The target is 2-succinyl-6-hydroxy-2,4-cyclohexadiene-1-carboxylate synthase from Actinomycetes.

Target sequence: MNLAYDERGKGDPVLFIAGRGGAGRTWHLHQVPALQRAGYRVITFDNRGVGATENAEGFGTEQMVADTAELIEKLGAAPAHVVGVSMGSFIAQELMLARPDLVRSAVLMATRGRHDRAREFFRTAERDLAASGVQLPPTFDAKVRMLESFSPKTLNDDVLVRDWSEMFTMWPTKQTPGLVAQSDAAPVGNRLPAYRAITAPVLVIGFADDVVLPPHLGREVADAIPNARYLEIPDTGHLGFIEKPDAVNAALLEFLAGQP

Starting nanobody, numbered sequentially along the chain: QVQLQESGGGLVQAGGSLRLSCAASGSDSGHLNDGWYRQAPGKQRELVAAINFDDNEKYANSVKGRFTISRDNAANTVYLQMNSLKPEDTAVYYCNVMRFLSSPSRYNYWGQGTQVTVSS

Structure prediction before any mutation:
Amino acid sequence: MNLAYDERGKGDPVLFIAGRGGAGRTWHLHQVPALQRAGYRVITFDNRGVGATENAEGFGTEQMVADTAELIEKLGAAPAHVVGVSMGSFIAQELMLARPDLVRSAVLMATRGRHDRAREFFRTAERDLAASGVQLPPTFDAKVRMLESFSPKTLNDDVLVRDWSEMFTMWPTKQTPGLVAQSDAAPVGNRLPAYRAITAPVLVIGFADDVVLPPHLGREVADAIPNARYLEIPDTGHLGFIEKPDAVNAALLEFLAGQP
Amino acid sequence: QVQLQESGGGLVQAGGSLRLSCAASGSDSGHLNDGWYRQAPGKQRELVAAINFDDNEKYANSVKGRFTISRDNAANTVYLQMNSLKPEDTAVYYCNVMRFLSSPSRYNYWGQGTQVTVSS
């Protein structure tokens, strides 16, 4: 599948994989400039289901993994460092199983290796909303996204709340077939036993206040992967790479610099 | 600190065109949202156009089809192309940039404004 992508800089390739509904350009807010300045070749892309393919349907984790592998090969970026968040971390985990030859190392932010009752319910609820065709009032949609995205410390900062509430209200969630398909694409069941076979060096980053993918689920992934480290960032919610960009960028750069 | 400088305003006949520019100092490419607002005398400031980091565009109903927002990330500049101008477009136009810096209090920046006057 021909997915939109961007490349910046020269050097060792680092591929970023966005979460559900996230555009590749999300990484350009904080991560791409930092890694480009550090001398990396930084690759971002729109997953199947966003942007030009927002109307795509009927795909799962296997197709998204294959899309990622195809992009790495097409760009001559093998083996790449891979950085994922949320759904992008699930894709990176399954990519390392399916194509270990393509991944030099990985950073997995806000991830899980199993589907617990809360995550199963949240996925079902989001899918039901999208399937209903209901459009939430923009301010209510913004409230829900803020509660999911940010730490209590950020949500008690009047300046940050003003700015984020204006931003999310201005750009409400668009319910598309691709967003529904991405919800259905997430791995179900317990994948932790399979992750013992991952051989690449891995850093798992958990965000202490993440209610969407809590840090203990990421810790389980780090425990399952033989060559993994775990780092937890305090006072940070699910969008931690945007909420605490300096801490995330420092962790990324430290980990990558340590790789042969 | 981000500083914004608007240019391109002025006097124009109805039906004419202007292109506003807003240059941001400090070469940082992390703009989350760029916008143009306007304020006519005695009126509230209103959104004219916005573009987010993902190139989604939004327009006030009064300017749809006539105005186009764009940006040049390399030049750290956002533009407003205004075509088919009407006297009711007369206002001071303000550039707004929302950026997420690590500093906790500097996320939302406003320009000083540039006057647009559309004569009959």
């Amino acid at each position: 599948m021909n997915l939109a992508y961007d490349e910046r800089g020269k050097g060792d390739p680092v591929l970023f994989i966005a979460g559900r509904g996230g555009a590749g350009r999300t990484w350009h807010l904080h991560q791409v400039p930092a890694l480009q300045r550090a001398g990396y070749r930084v690759i971002t892309f729109d997953n199947r289901g966003v942007g030009a393919t927002e109307n795509a349907e009927g795909f799962g984790t296997e197709q998204m993994v294959a899309d990622t592998a195809e992009l790495i090969e097409k760009l001559g970026a093998a083996p790449a460092h891979v950085v994922g968040v949320s759904m992008g971390s699930f894709i990176a985990q399954e990519l390392m199983l399916a194509r270990p030859d393509l991944v030099r190392s990985a950073v997995l932010m806000a991830t899980r290796g199993r589907h617990d009752r809360a995550r199963e319910f949240f996925r079902t609820a989001e899918r039901d909303l999208a399937a209903s065709g209901v459009q939430l009032p923009p301010t209510f949609d913004a409230k829900v996204r803020m509660l999911e995205s940010f730490s209590p410390k950020t949500l008690n900062d009047d300046v940050l709340v003003r700015d984020w509430s204006e931003m999310f209200t201005m750009w409400p969630t668009k319910q598309t077939p691709g967003l529904v398909a991405q919800s259905d694409a997430a791995p179900v069941g317990n994948r932790l036993p399979a992750y013992r076979a991952i051989t690449a060096p891995v850093l798992v980053i958990g965000f202490a206040d993440d209610v969407v993918l809590p840090p203990h689920l990421g810790r389980e992934v780090a425990d399952a992967i033989p060559n993994a480290r775990y780092l937890e960032i305090p006072d940070t919610g699910h969008l931690g790479f945007i909420e605490k960009p300096d801490a995330v960028n420092a962790a990324l750069l430290e980990f990558l610099a340590g790789q042969p | 600190q981000v500083q914004l400088q608007e240019s391109g305003g002025g006097l124009v006949q109805a039906g004419g065109s202007l292109r506003l520019s807003c240059a941001a100092s400090g070469s940082d490419s992390g703009h989350l949202n760029d916008g143009w607002y306007r304020q006519a005398p005695g009126k509230q400031r209103e959104l004219v156009a916005a573009i987010n980091f993902d190139d989604n565009e939004k327009y006030a109903n009064s300017v749809k089809g006539r105005f186009t927002i764009s940006r040049d990330n390399a030049a750290n500049t956002v533009y407003l192309q205004m075509n088919s101008l009407k006297p009711e477009d007369t206002a001071v136009y303000y550039c707004n940039v929302m950026r997420f810096l690590s500093s906790p209090s500097r996320y939302n920046y406003w320009g000083q404004g540039t006057q647009v006057t559309v004569s009959s």

All structures and changes in binding described here are computed predictions, and none has been confirmed by measurement.

The first trial changes the binder's serine 29 to phenylalanine, alanine 50 to valine and phenylalanine 53 to aspartate, and it ranks far worse than the starting design, our initial reference. In CDR2, Phe53 lies against the target's Arg25, Thr26, Leu29 and Met167. Aspartate keeps only Arg25, forming a salt bridge, and the pose shifts. The binder's Val50 adds contact with target Met170, while position 29 stays out of the interface. Lost hydrophobic contact is a plausible cost, though the mutations are not tested separately.

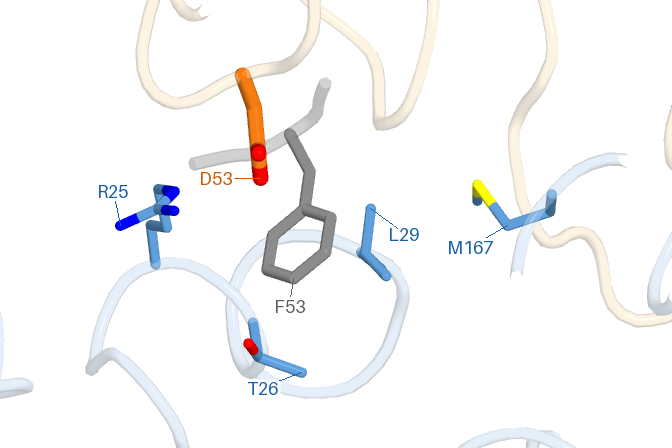
Phenylalanine 53 to aspartate beside target Arg25, Thr26, Leu29 and Met167, with the old side chain gray, the new one orange and the target blue. Only one of the repeated predictions is pictured each time, with dashes for its possible hydrogen bonds; some don't hold up in repeat predictions, and the text doesn't count them.

Trial 2 combines isoleucine 51 to threonine, asparagine 52 to phenylalanine and tyrosine 107 to lysine. It too ranks far worse, and yields no reliable model of the complex. In the reference, the binder's Asn52 rests on target Trp171, Ile51 only grazes it, and Tyr107 has no lasting contact. A bulky ring at 52 might crowd the tryptophan, but that is a guess.

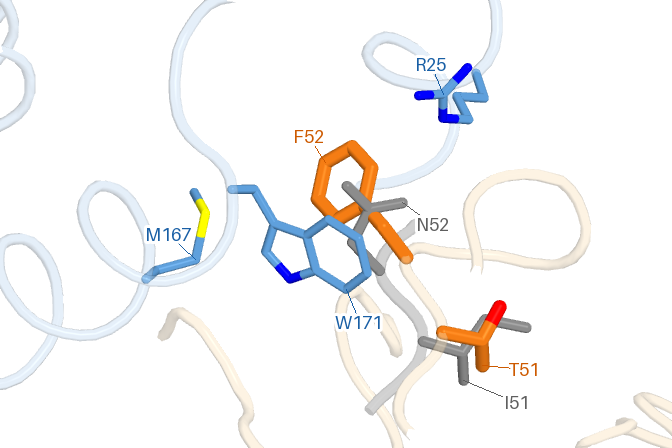
Asparagine 52 to phenylalanine and isoleucine 51 to threonine, with target Arg25, Met167 and Trp171.

Changing phenylalanine 53 to tyrosine, lysine 58 to phenylalanine and tyrosine 107 to phenylalanine in trial 3 gives a design that ranks far worse. Tyrosine brings a hydroxyl toward the target's greasy Leu29 and Met167, and phenylalanine cannot copy the hydrogen bond from binder Lys58 to the backbone of target Met170. With no dependable pose, the cause stays open.

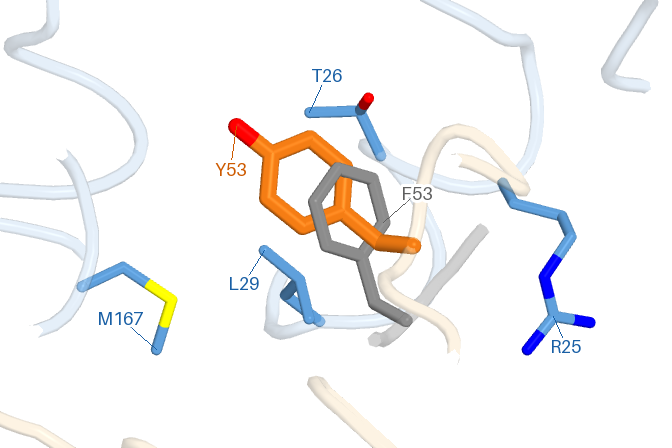
Phenylalanine 53 to tyrosine, with target Arg25, Thr26, Leu29 and Met167.

Trial 4 makes a single CDR3 mutation, arginine 106 to isoleucine, and ranks better. The arginine has no stable partner, whereas isoleucine nestles against the target's Asp163 and Trp164. Nearby, the binder's Phe100 reaches target Ile242, and its Ser103 hydrogen-bonds to that residue's backbone. A compact hydrophobic side chain seems to suit the tryptophan and help seat the loop. This design becomes the reference.

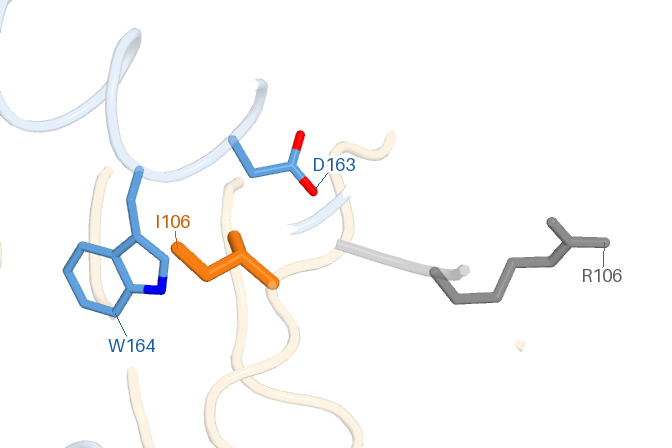
Arginine 106 to isoleucine near target Asp163 and Trp164, with the old binder laid onto the new pose.

Asparagine 33 to aspartate, phenylalanine 100 to leucine and isoleucine 106 to lysine make up trial 5, which ranks far worse and has no trustworthy pose. Each mutation alters a contact in the reference. The binder's Asn33 hydrogen-bonds to target Trp171, its Phe100 sits among target Leu29, His30, Trp164 and Ile242, and lysine puts a long, charged side chain back at 106. Any of these could be responsible.

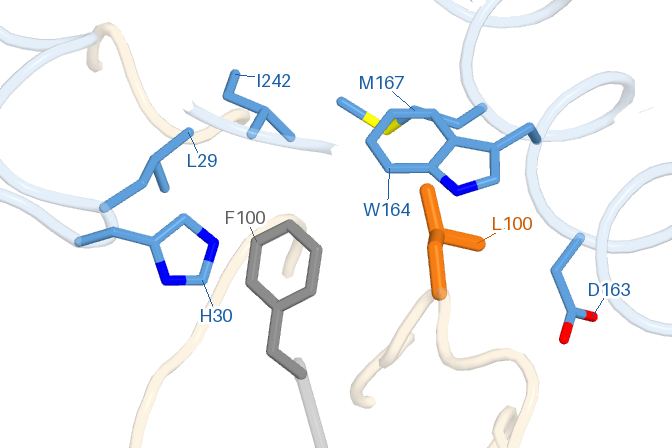
Phenylalanine 100 to leucine, laid onto the earlier design's pose, with target Leu29, His30, Asp163, Trp164, Met167 and Ile242.

In trial 6, serine 105 to threonine ranks about the same as the reference and is not kept. Both side chains merely brush the target's Leu160, so the extra methyl group appears to add little.

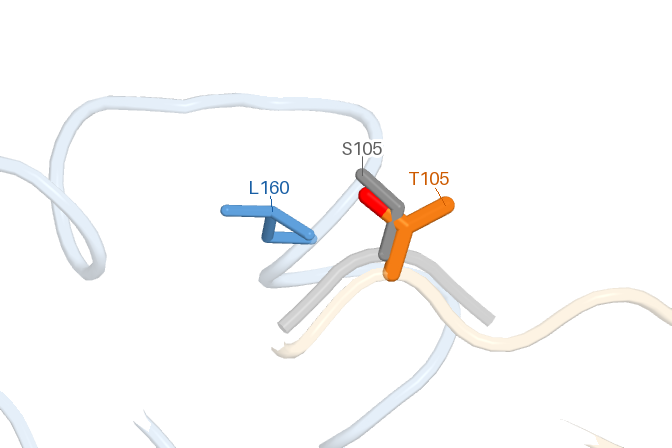
Serine 105 to threonine beside target Leu160.

Trial 7 changes asparagine 56 to aspartate, proline 104 to leucine and serine 105 to arginine, and the result ranks better. The binder's Leu104 keeps the proline's contacts with target Leu160 and Glu243 and its backbone hydrogen bond to Trp164, while adding packing against Phe150, Trp164 and Ile242. Its neighbor Arg105 stretches along target Val159 and Leu160 and forms a salt bridge with Asp163. In CDR2, Asp56 stays on target Trp171. Fuller hydrophobic packing and a matched charge could both contribute, and all three mutations enter the reference.

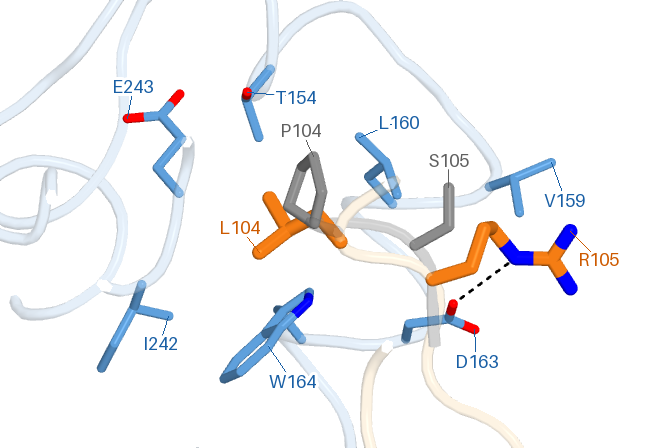
Proline 104 to leucine and serine 105 to arginine, with target Thr154, Val159, Leu160, Asp163, Trp164, Ile242 and Glu243.

Glutamate 57 to proline, tested alone in trial 8, ranks worse. Neither residue does more than skim the target's Trp171, but the adjacent binder Asp56 loses its packing there, and Ile106 loses target Met167. Proline restricts the backbone, so in this design it may act by displacing its neighbor.

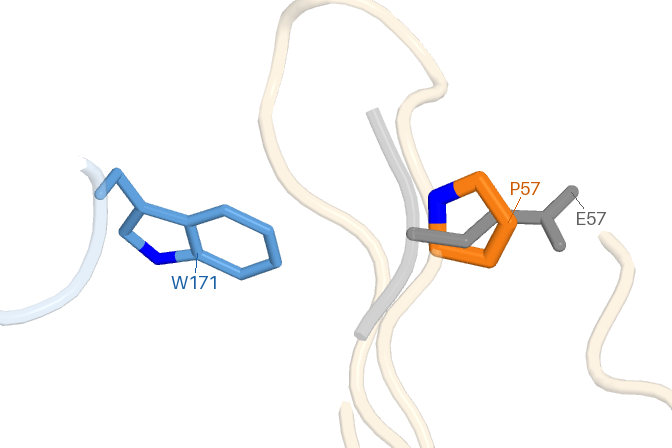
Glutamate 57 to proline near target Trp171.

Trial 9 also ranks worse, with glycine 30 to glutamate, phenylalanine 53 to leucine and arginine 105 to glutamate. The binder's Glu30 touches target Arg25 and His28 but lacks the glycine's backbone hydrogen bond to His28. Leucine at 53 keeps target Leu29 and gains Arg25, giving up Thr26 and Met167. Glutamate at 105 loses the salt bridge and brings a negative charge near the target's acidic Asp163, which makes it a reasonable suspect.

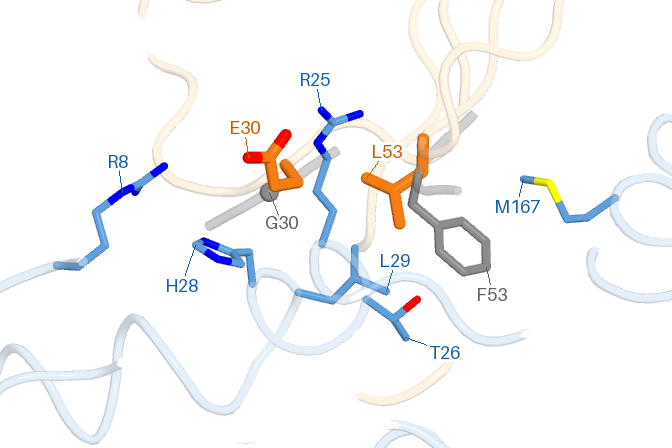
Phenylalanine 53 to leucine and glycine 30 to glutamate, with target Arg8, Arg25, Thr26, His28, Leu29 and Met167.

With phenylalanine 100 to aspartate, arginine 105 to asparagine and isoleucine 106 to alanine, trial 10 ranks far worse. The binder's Asp100 holds on to target His30 but leaves Leu29, Trp164 and Ile242. Asparagine at 105 makes no salt bridge, and alanine at 106 no longer reaches target Trp164 or Met167. Together they strip much of the hydrophobic cover from Trp164, which probably explains part of the drop.

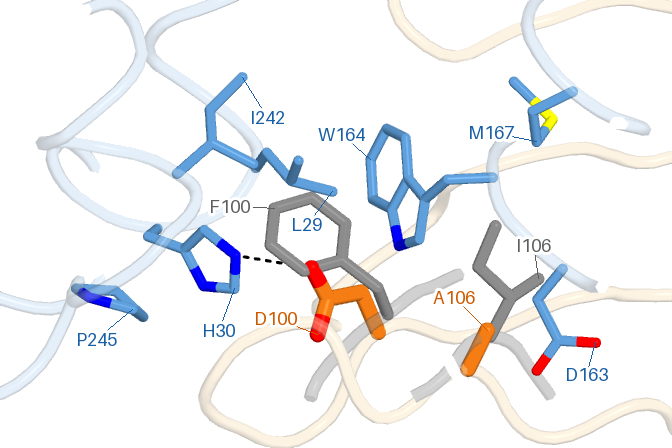
Phenylalanine 100 to aspartate and isoleucine 106 to alanine, with target Leu29, His30, Asp163, Trp164, Met167, Ile242 and Pro245.

Isoleucine 51 to methionine leaves the ranking essentially unchanged in trial 11, and the reference stands. Either side chain makes only glancing contact with target Trp171. The binder's Asp54 loses its hydrogen bonds to target Ala23 and Thr26, a hint that they matter little.

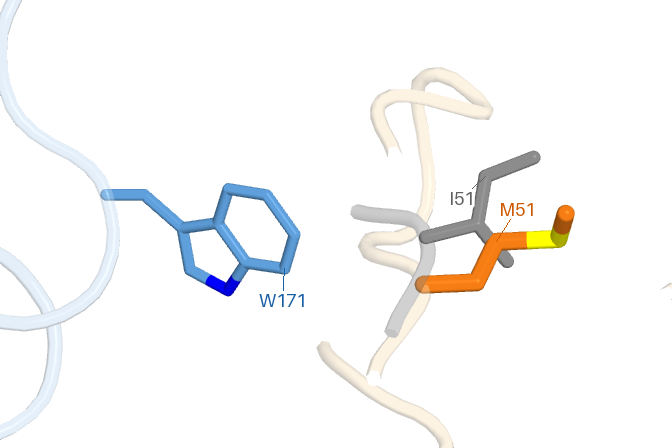
Isoleucine 51 to methionine near target Trp171.

Trial 12 changes phenylalanine 53 to valine, aspartate 54 to alanine and lysine 58 to valine. It ranks better, even though contacts are lost. Valine at 53 retains only the target's Leu29, alanine at 54 drops the hydrogen bonds to target Ala23 and Thr26, and valine at 58 keeps target Trp171 while releasing Met170. The contacts do not explain the gain, although removing charged groups may lower the cost of shedding water on binding. A large ring at 53 is evidently not essential, and all three mutations are carried forward.

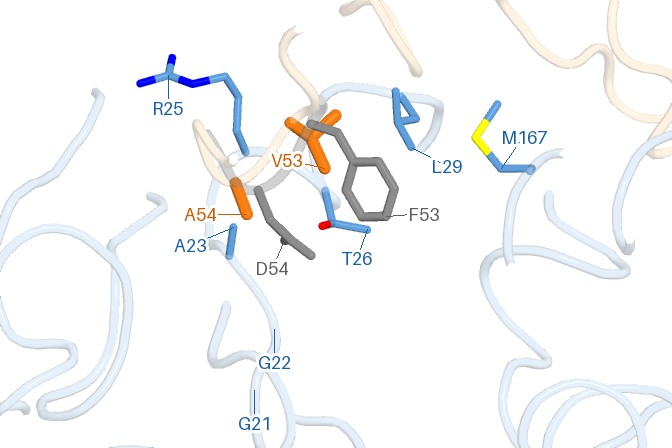
Phenylalanine 53 to valine and aspartate 54 to alanine, with target Gly21, Gly22, Ala23, Arg25, Thr26, Leu29 and Met167.

In trial 13, aspartate 56 to phenylalanine ranks far worse. In the current reference, the binder's Asp56 both leans on target Trp171 and forms a salt bridge with Lys174. Phenylalanine touches both residues but cannot pair with the charge, and more distant contacts with target His30, Trp164 and Asp246 also slip. As the only mutation, it suggests that a small acid suits this spot much better than an aromatic ring.

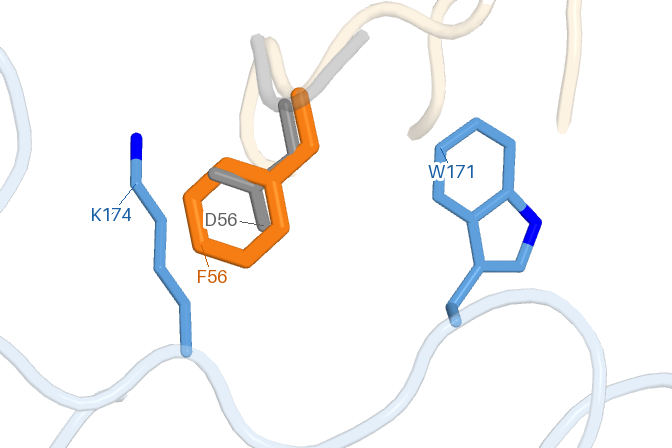
Aspartate 56 to phenylalanine, with target Trp171 and Lys174.

Glycine 30 to alanine, aspartate 55 to glycine and glutamate 57 to proline rank about level with the reference in trial 14, and none is kept. The binder's Ala30 preserves the backbone hydrogen bond to target His28 and adds packing there and on Arg25. Position 55 has no regular partner either way. With proline at 57, the binder's Asp56 again loses its packing on target Trp171, but now gains a backbone hydrogen bond to it. The cost of proline seems to depend on its surroundings, or is offset here.

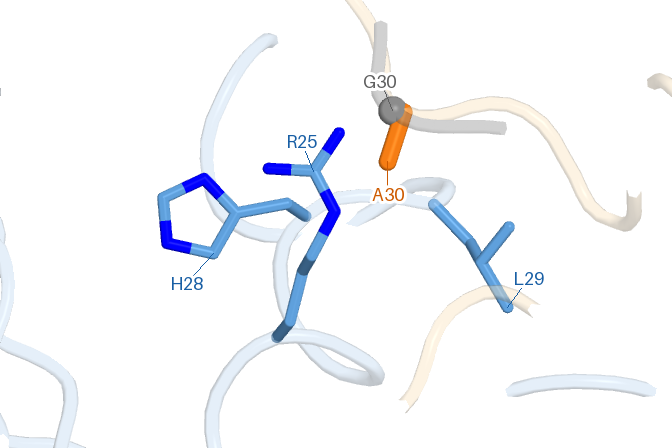
Glycine 30 to alanine, with target Arg25, His28 and Leu29.

Trial 15 brings histidine 31 to tyrosine, valine 53 to proline and serine 103 to histidine, and ranks far worse. Proline at 53 loses the valine's contact with target Leu29, while positions 31 and 103 stay at the fringe of the interface. Elsewhere, the binder's Leu32 comes off target Trp164, and its Phe100 loses a backbone hydrogen bond to target His30. Proline may distort CDR2, though its effect is not isolated.

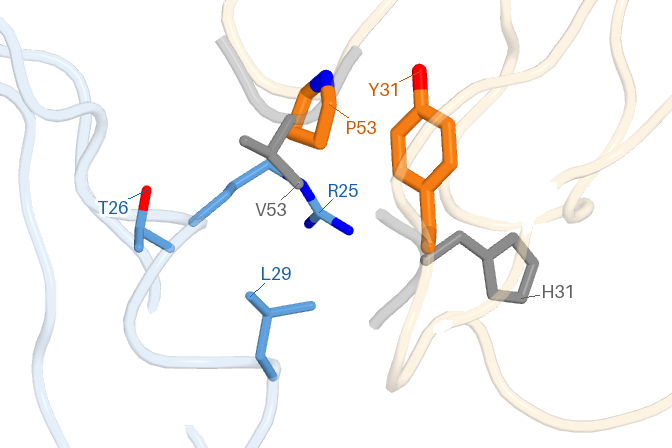
Valine 53 to proline and histidine 31 to tyrosine, with target Arg25, Thr26 and Leu29.

The best design overall comes from trial 12. It carries Val53, Ala54, Asp56, Val58, Leu104, Arg105 and Ile106, ranks far better than the start, and has a confidently predicted interface.

Final sequence: QVQLQESGGGLVQAGGSLRLSCAASGSDSGHLNDGWYRQAPGKQRELVAAINVADDEVYANSVKGRFTISRDNAANTVYLQMNSLKPEDTAVYYCNVMRFLSSLRIYNYWGQGTQVTVSS

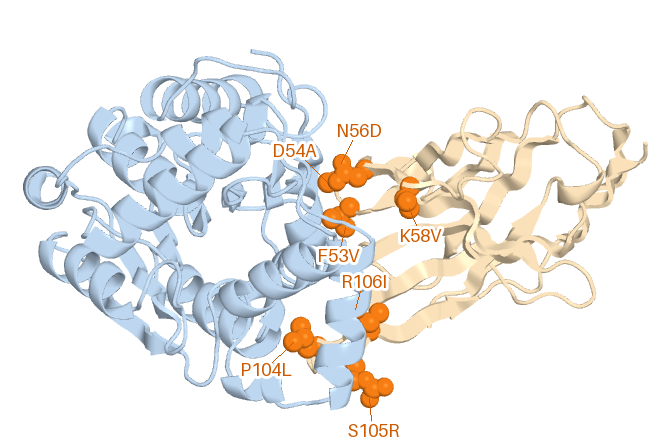
The final complex, with the target pale blue, the binder pale orange and the side chains that differ from the start as orange spheres.

The predictions favor a binder that covers the target's Trp164 and its neighbors with hydrophobic side chains: leucine at binder positions 32 and 104, phenylalanine at 100 and isoleucine at 106, the last supported by a mutation tested alone. The target's Trp171 anchors a second patch, met by the binder's Asn33, Ala50, Asn52, Asp56 and Val58. Around these patches, the models favor matched charges, with binder Asp56 facing target Lys174 and binder Arg105 facing target Asp163. At binder position 53, valine against target Leu29 is enough, alongside Ala54 and Val58.

The clearest thing to avoid is phenylalanine at binder position 56, and proline at 57 brings no predicted benefit. With less certainty, since they come in combinations, the predictions also disfavor smaller residues at 100, lysine or alanine at 106, glutamate at 105, and aspartate, tyrosine or proline at 53. Extra contacts alone are a poor guide, because a leaner CDR2 ranks better here.